Student: The target is a polyketide cyclase/dehydrase from Micromonosporaceae.

Target sequence: MTELLTLRGVVEAPPDQVAAVLLDVRPGGRSPFATEGSIEESDGDEFVVVRDGSRITVTVDRAARSVTQQGEWWYRGVTAVEPDPRGAQVVHRIYNVAPGHGWAVRMISRGPLRAAPAAFATHLEQLSRALGAVAWVEDD

Starting minibinder: SLNMTPKERVQYDRDRIEAARLHDEFLELLAQLGREGKITDKQMEDHFANYYRRKRGLPPEQDDALLRELIAKLRQ

Predicted starting complex, target first:
Amino acid sequence: MTELLTLRGVVEAPPDQVAAVLLDVRPGGRSPFATEGSIEESDGDEFVVVRDGSRITVTVDRAARSVTQQGEWWYRGVTAVEPDPRGAQVVHRIYNVAPGHGWAVRMISRGPLRAAPAAFATHLEQLSRALGAVAWVEDD
Amino acid sequence: SLNMTPKERVQYDRDRIEAARLHDEFLELLAQLGREGKITDKQMEDHFANYYRRKRGLPPEQDDALLRELIAKLRQ
């Protein structure tokens, strides 16, 4: 498993408040980080979403304050809420979990990786609005 | 919400495992043809892009059939 990208943002709200919105990822929920698509399989904190011929398994871990979005092949996205002196930190990580075919993963991941920073900034702004709290993308 | 019977769940899991196996076979075949010089890097990329273009237009349960078709064509 190889980490391909890490994005970080700060939200000036307690971690449990941020997680209450962020983890609400089922259709009709409040989370801007939800996976778009129709639910194919549902069971509480683990369910499958279908979009464009692909299945994404969504897993909510309330104790870790995280959501994992797992594709059928290479993609794993993890979004977590961590404690921070300024309130909370939202951390989004993208991994390659494929056992091989690096050439193919490099080709297919190019677009998603290029789009991810702007999408994260947009989702963080939406989260800020939902919470009524200041948020910003953190440069390392 | 989709509630599967135990029998439907077993078939669903089996189909997903088979689709993953076929996907791996497809990628390995492309890589092998490239190593043998039978296709260029551009042709390899085009075959891969074509699979994903067609996959987007299909229900997920038809992925196996698509992969079988593409593998068969490459082995001709």

Tutor: Every structure here is modelled, and every effect on binding is a prediction rather than a measurement.

Student: The first step is E28->T in the binder. Where does its predicted binding stand relative to the starting design?

Tutor: Far behind. E28, on the binder's first helix, rests against the target's H101. With the shorter threonine, the binder has no reliable placement on the target. Losing that contact may contribute, and the starting design remains the current lead.

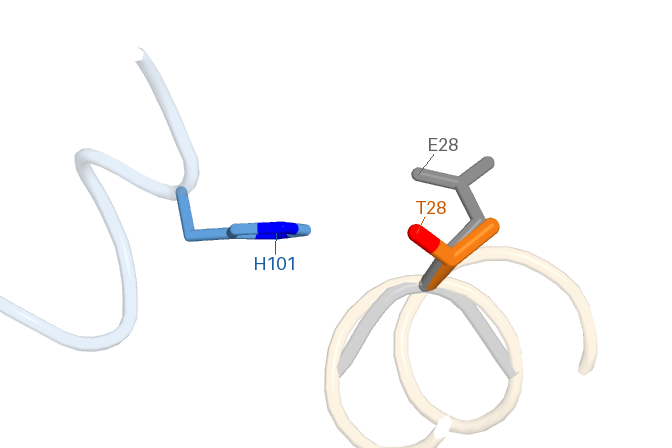
E28->T overlaid on the earlier pose, with the old side chain in gray, the new one in orange and the target's H101 in blue. In every panel, a dashed line is a polar contact in that particular model; a bond that most other predictions lack is treated as absent in the text.

Student: In which direction are L27->S and A49->F together expected to push binding?

Tutor: Sharply downward. L27 on helix 1 nestles among the target's W73, H101, W103 and A104, while A49 on helix 2 only grazes target M107. No convincing complex emerges for the variant. A small, polar serine probably cannot fill leucine's place, although the bulky phenylalanine may also interfere.

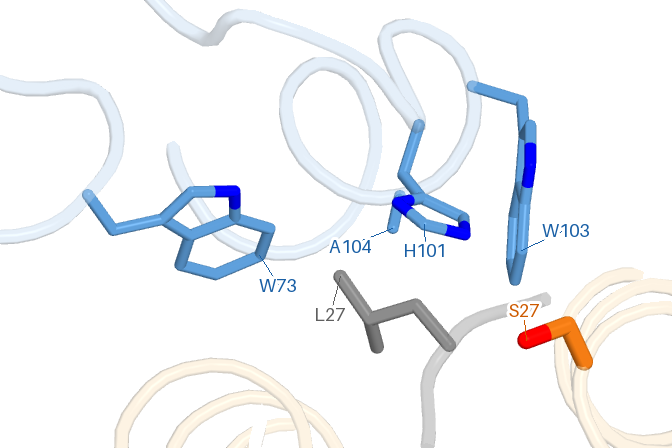
L27->S with the target's W73, H101, W103 and A104.

Student: Do M44->V and K55->V make a better or a worse binder in the predictions?

Tutor: A much worse one. Both sit on helix 2, where M44 lies against target W103 and K55 hydrogen-bonds to the backbone of target G53. With two valines, the binding mode becomes uncertain. Valine is short, has no side-chain hydrogen-bond donor and suits helices poorly, so either replacement could be responsible.

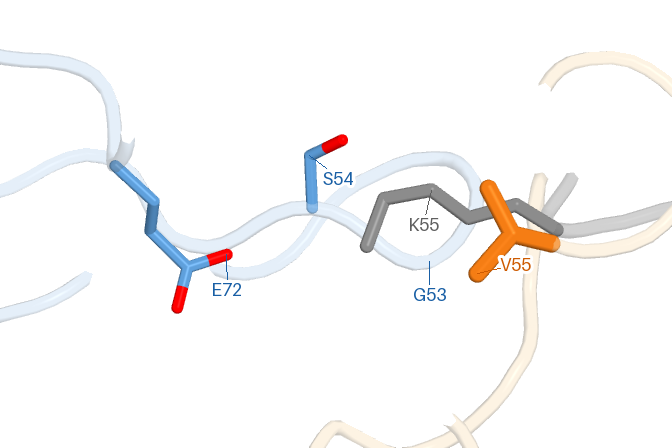
K55->V overlaid on the earlier pose, beside target G53, S54 and E72.

Student: Is D24->H a predicted gain, a loss or neutral for binding?

Tutor: A large loss. D24 on helix 1 hydrogen-bonds to the target's H101, and the histidine variant cannot be placed with confidence. A compact carboxylate seems a better partner for that ring than a second histidine.

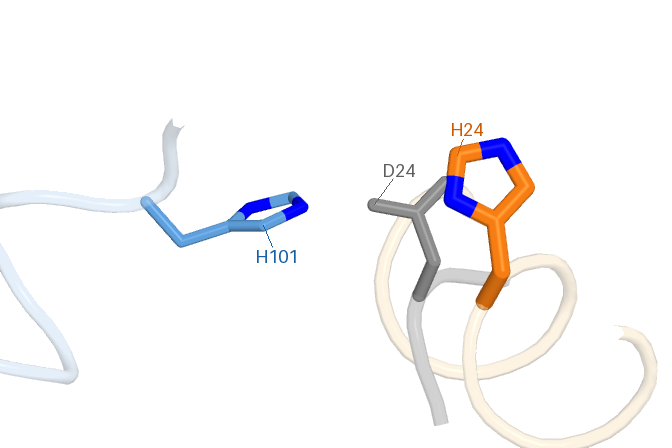
D24->H overlaid on the earlier pose, beside target H101.

Student: Where does D24->Q with P60->Q stand against the current lead?

Tutor: Far behind in computed binding. This alters the same partner of target H101, plus a helix 3 proline that sits against target V50, G53 and R55. No dependable bound arrangement remains. That fits a preference for aspartate at binder position 24, but losing the rigid proline could matter just as much.

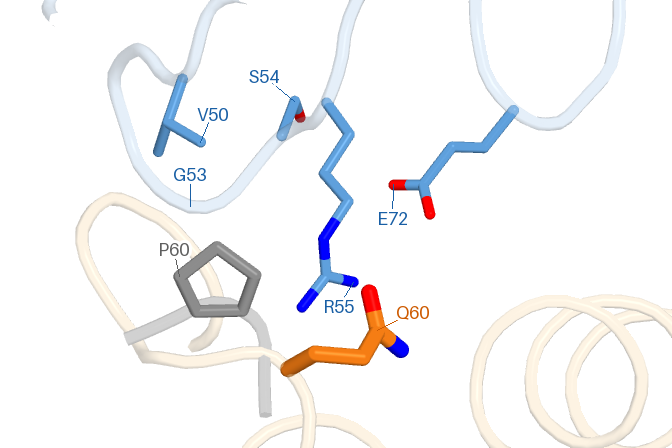
P60->Q overlaid on the earlier pose, near target V50, G53 and R55.

Student: Which way does E28->T combined with D63->K move predicted binding?

Tutor: Upward, and this becomes the current lead. D63 on helix 3 has no lasting target contact, whereas K63 forms a salt bridge with target E72 and a hydrogen bond to the backbone of target G53, which binder K55 gives up. T28 only brushes target H101. Elsewhere, binder L2 gains contact with target I39, and binder M4 and Y12 with target E41. Since E28->T alone does badly, the credit appears to go to the lysine, which offers a positive charge to an acidic neighbour.

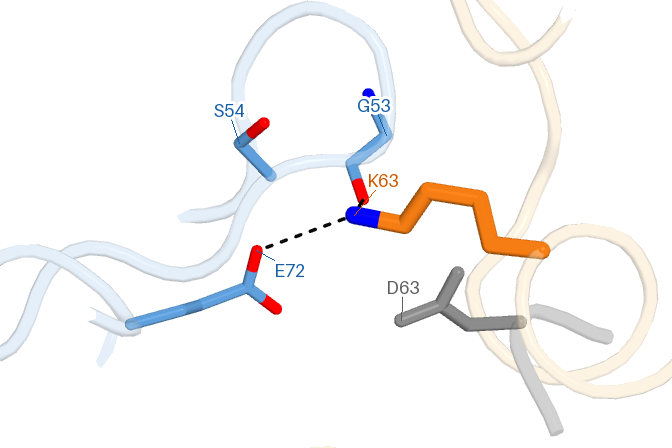
D63->K with target G53, S54 and E72.

Student: Is that design expected to bind better or worse with M4->V and L58->R?

Tutor: Much worse. Both are binder loop residues: M4 leans on target E41, and L58 skims target D52 and G53. The variant has no trustworthy placement, so I cannot tell whether the shorter valine or the added charge is the cause.

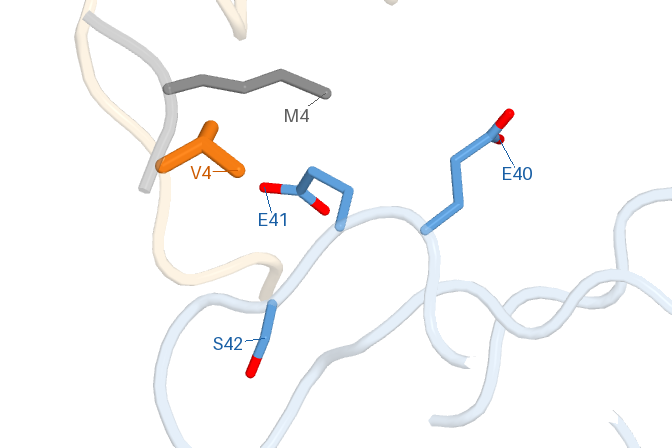
M4->V overlaid on the earlier pose, near target E40, E41 and S42.

Student: How would you label M4->S with Y12->Q: gain, loss or neutral?

Tutor: A large predicted loss. Y12 on helix 1 hydrogen-bonds to target E40 and lies across both E40 and E41. Glutamine keeps only a faint touch on E41, and serine loses methionine's contact with it. The salt bridge from binder R9 to target E41 also goes, as does the hydrogen bond from binder R16 to target T57. The whole patch seems to loosen, though neither replacement is isolated.

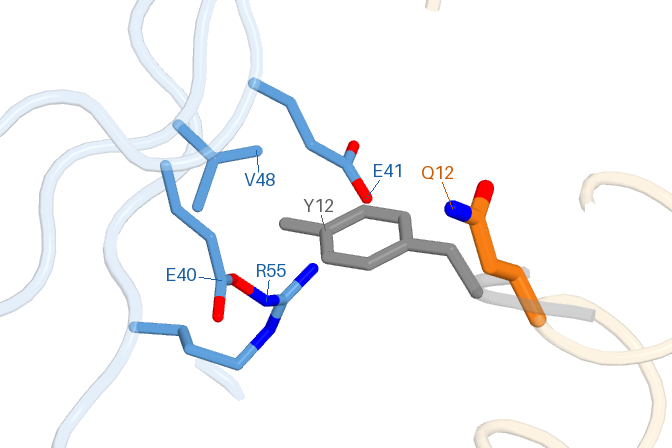
Y12->Q with target E40, E41, V48 and R55.

Student: Where does R9->Q rank against the current lead for predicted binding?

Tutor: Far behind. R9 on helix 1 pairs with the target's E41, and with glutamine no clear binding mode appears. A neutral amide cannot form a salt bridge, which suggests that the charge matters here.

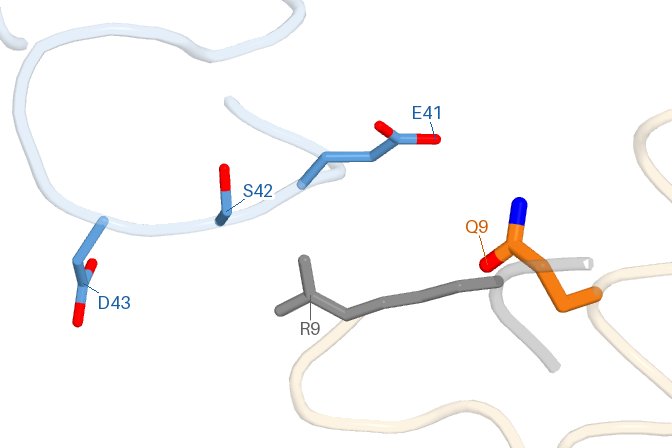
R9->Q with target E41, S42 and D43.

Student: In which direction does H23->I push modelled binding?

Tutor: Steeply downward. H23 on helix 1 rests against the target's W73, and the isoleucine variant's position on the target is unresolved. A flat ring may fit that tryptophan better than a branched side chain, even a more hydrophobic one.

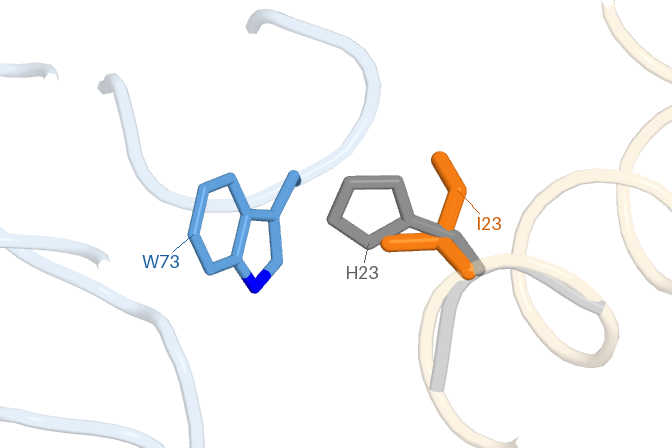
H23->I overlaid on the earlier pose, beside target W73.

Student: Does D41->R give a better or a worse binder?

Tutor: A better one, by prediction, and it becomes the current lead. The aspartate on helix 2 has no regular target partner, and arginine just grazes target W103. A backbone hydrogen bond also appears between binder G57 and target D52. The slight direct contact hardly explains the improvement.

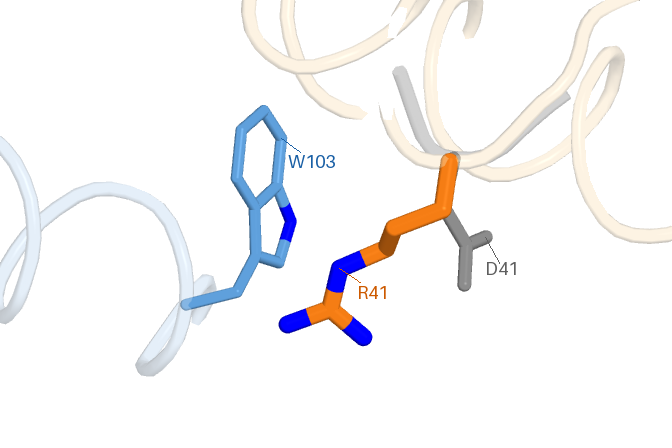
D41->R with target W103.

Student: Do T28->Y and K55->Q count as a computed gain, a loss or neutral?

Tutor: A loss. Tyrosine restores fuller contact with target H101, while glutamine drops lysine's light touch on target S54. Binder R16 and P60 both come away from target R55, R16 loses its hydrogen bond to target T57, and binder R41 approaches the similarly charged target R106. These shifts may outweigh the added packing, but they cannot be assigned to one replacement.

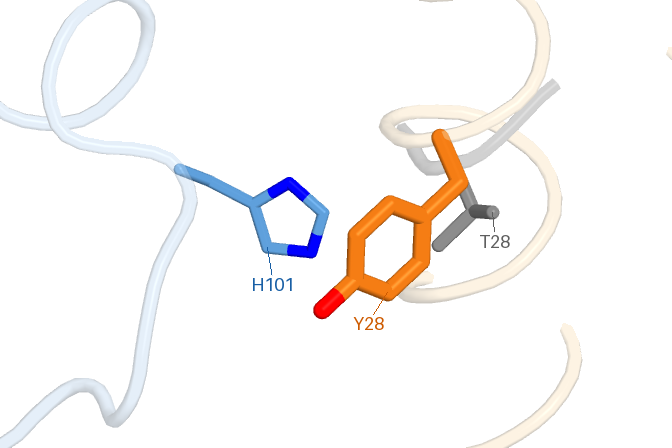
T28->Y with target H101.

Student: Where does F48->V stand in predicted binding?

Tutor: About level with the current lead, which keeps phenylalanine. F48 on helix 2 touches target W73, W103, A104, M107 and I108. Valine retains W103, M107 and I108, and binder T28 gains a hydrogen bond to target H101. A smaller hydrophobic side chain apparently suffices, despite phenylalanine's broad reach.

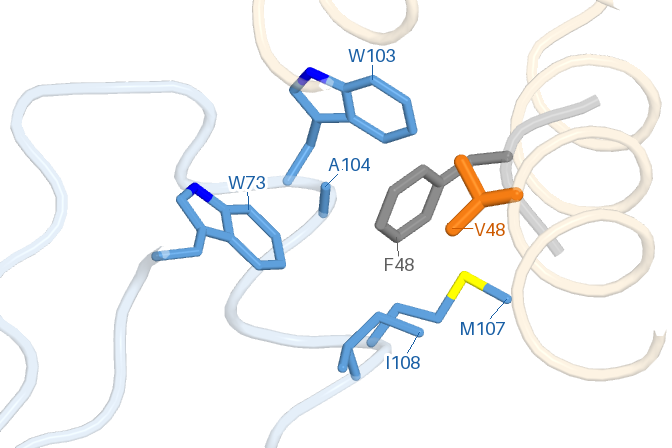
F48->V with target W73, W103, A104, M107 and I108.

Student: Which way is R9->I expected to move binding?

Tutor: Downward. The salt bridge to target E41 disappears, and isoleucine finds no stable contact in its place. Binder Y12 also leaves target E40 and settles against target R55. As with glutamine, removing the charge seems costly, perhaps partly because arginine helps hold the neighbouring contacts in position.

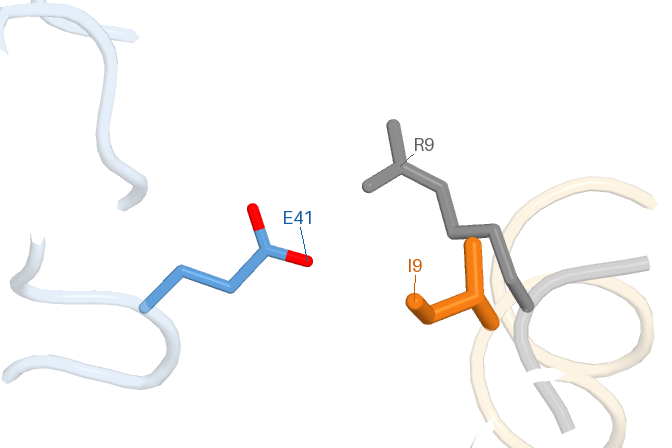
R9->I with target E41.

Student: Is the binder predicted to be better or worse with L2->K?

Tutor: Neither; it stays comparable, and the current lead is unchanged. L2, in the binder's opening loop, lies against target I39 and E41, whereas lysine merely brushes target E40. It forms no salt bridge despite the nearby acids, possibly because the chain end is mobile.

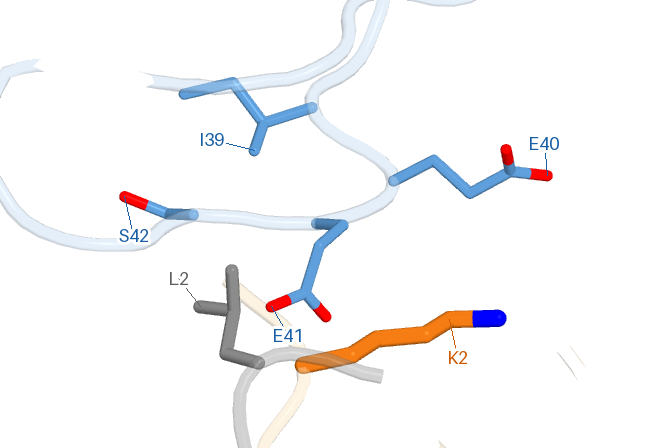
L2->K with target I39, E40, E41 and S42.

Student: Gain, loss or neutral for the binder's own I39->L?

Tutor: Neutral in the predictions, and not carried forward. Neither side chain makes a persistent target contact from this loop. Binder R9 and R41 gain packing against target E41 and W103 respectively, while the bond from binder G57 to target D52 is lost, with no evident net effect.

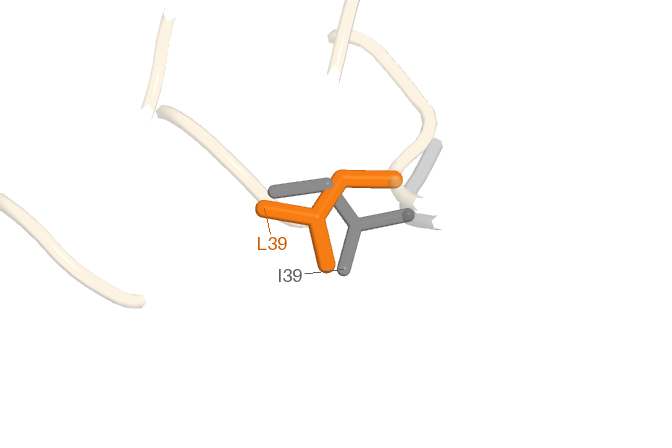
I39->L in the binder, with no target residue close enough to draw.

Student: How does L58->D compare with the current lead in modelled binding?

Tutor: Roughly level, so leucine stays. It only skims target D52 and G53, and aspartate skims G53 alone. Among other shifts, binder R16 trades its hydrogen bond to target T57 for a salt bridge with target E72. This loop side chain seems to contribute little directly.

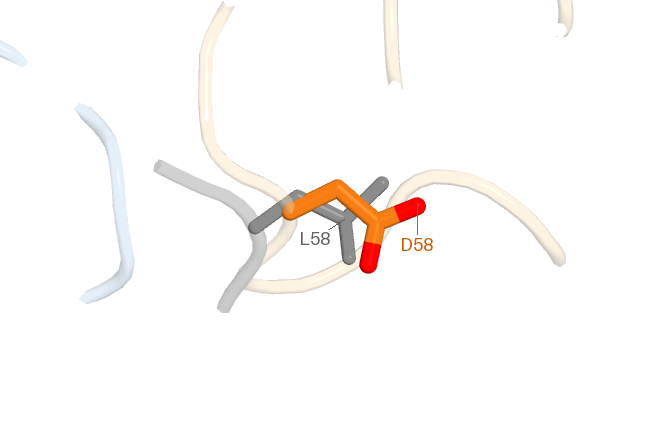
L58->D, with no target residue close enough to draw.

Student: In which direction does M44->R push predicted binding?

Tutor: It stays about where it is, and the current lead keeps methionine. Both side chains lie against target W103. Arginine's long chain can plausibly cover the ring as methionine does, which the earlier valine might not manage, though that step also includes a second replacement.

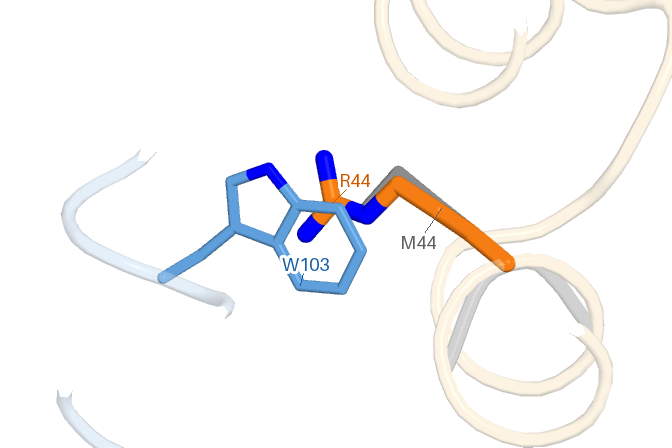
M44->R with target W103.

Student: Does A31->E make a better or a worse binder?

Tutor: A better one in the predictions, and it becomes the current lead. A31 on helix 1 has no sustained target contact. Glutamate reaches the target's H101 and W103, lying against both and hydrogen-bonding to each. Its carboxylate can accept hydrogen bonds from ring NH groups, which likely explains the gain, even with binder R41 now near the positive target R106.

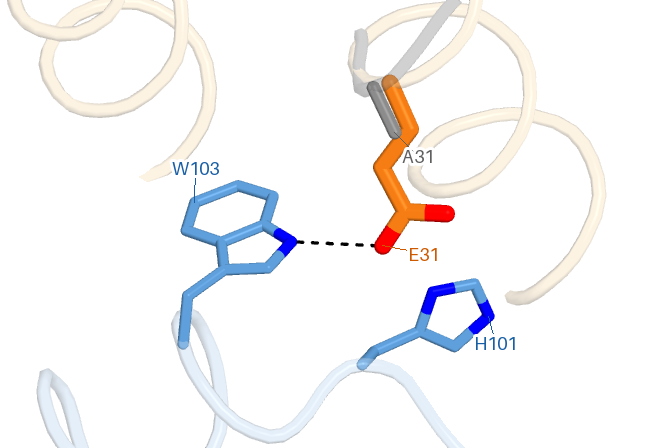
A31->E with target H101 and W103.

Student: Which design ranks best overall?

Tutor: The one carrying E28->T, A31->E, D41->R and D63->K. Its predicted binding is far better than the starting design's, and its interface is modelled with confidence.

Final sequence: SLNMTPKERVQYDRDRIEAARLHDEFLTLLEQLGREGKITRKQMEDHFANYYRRKRGLPPEQKDALLRELIAKLRQ

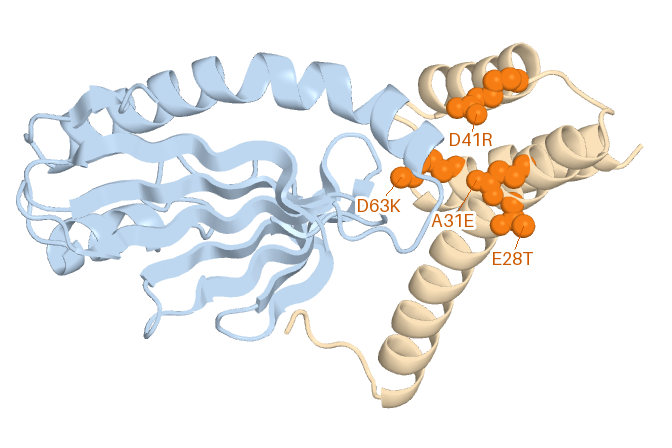
The whole final complex, with the target in pale blue, the binder in pale orange and side chains that differ from the start as orange spheres.

Student: What does this target want from a binder?

Tutor: The predictions favor a hydrophobic centre edged with specific polar contacts. The target's W73, H101, W103, A104, M107 and I108 are covered by the binder's H23, L27, M44 and F48. Histidine at 23 and leucine at 27 look worth keeping, while 44 tolerates a long arginine and 48 a smaller valine. Beside them, the binder's acidic D24 and E31 hydrogen-bond to target H101, and E31 to target W103 too.

They also favor positive side chains that reach the target's acids: binder R9 for target E41, and binder K63 for target E72 and the G53 backbone. Binder Y12 supplies a ring and a hydrogen bond at target E40, with binder M4 packing nearby. Arginine is preferred to aspartate at binder position 41 for unclear reasons, whereas T28 is carried along without evidence that it helps.

The replacements to avoid, on these predictions, are those that remove the charge at binder position 9, the aspartate at 24 or the ring at 23. Shrinking binder M4, Y12 or L27, or replacing P60, also looks risky, although that evidence comes only from paired replacements.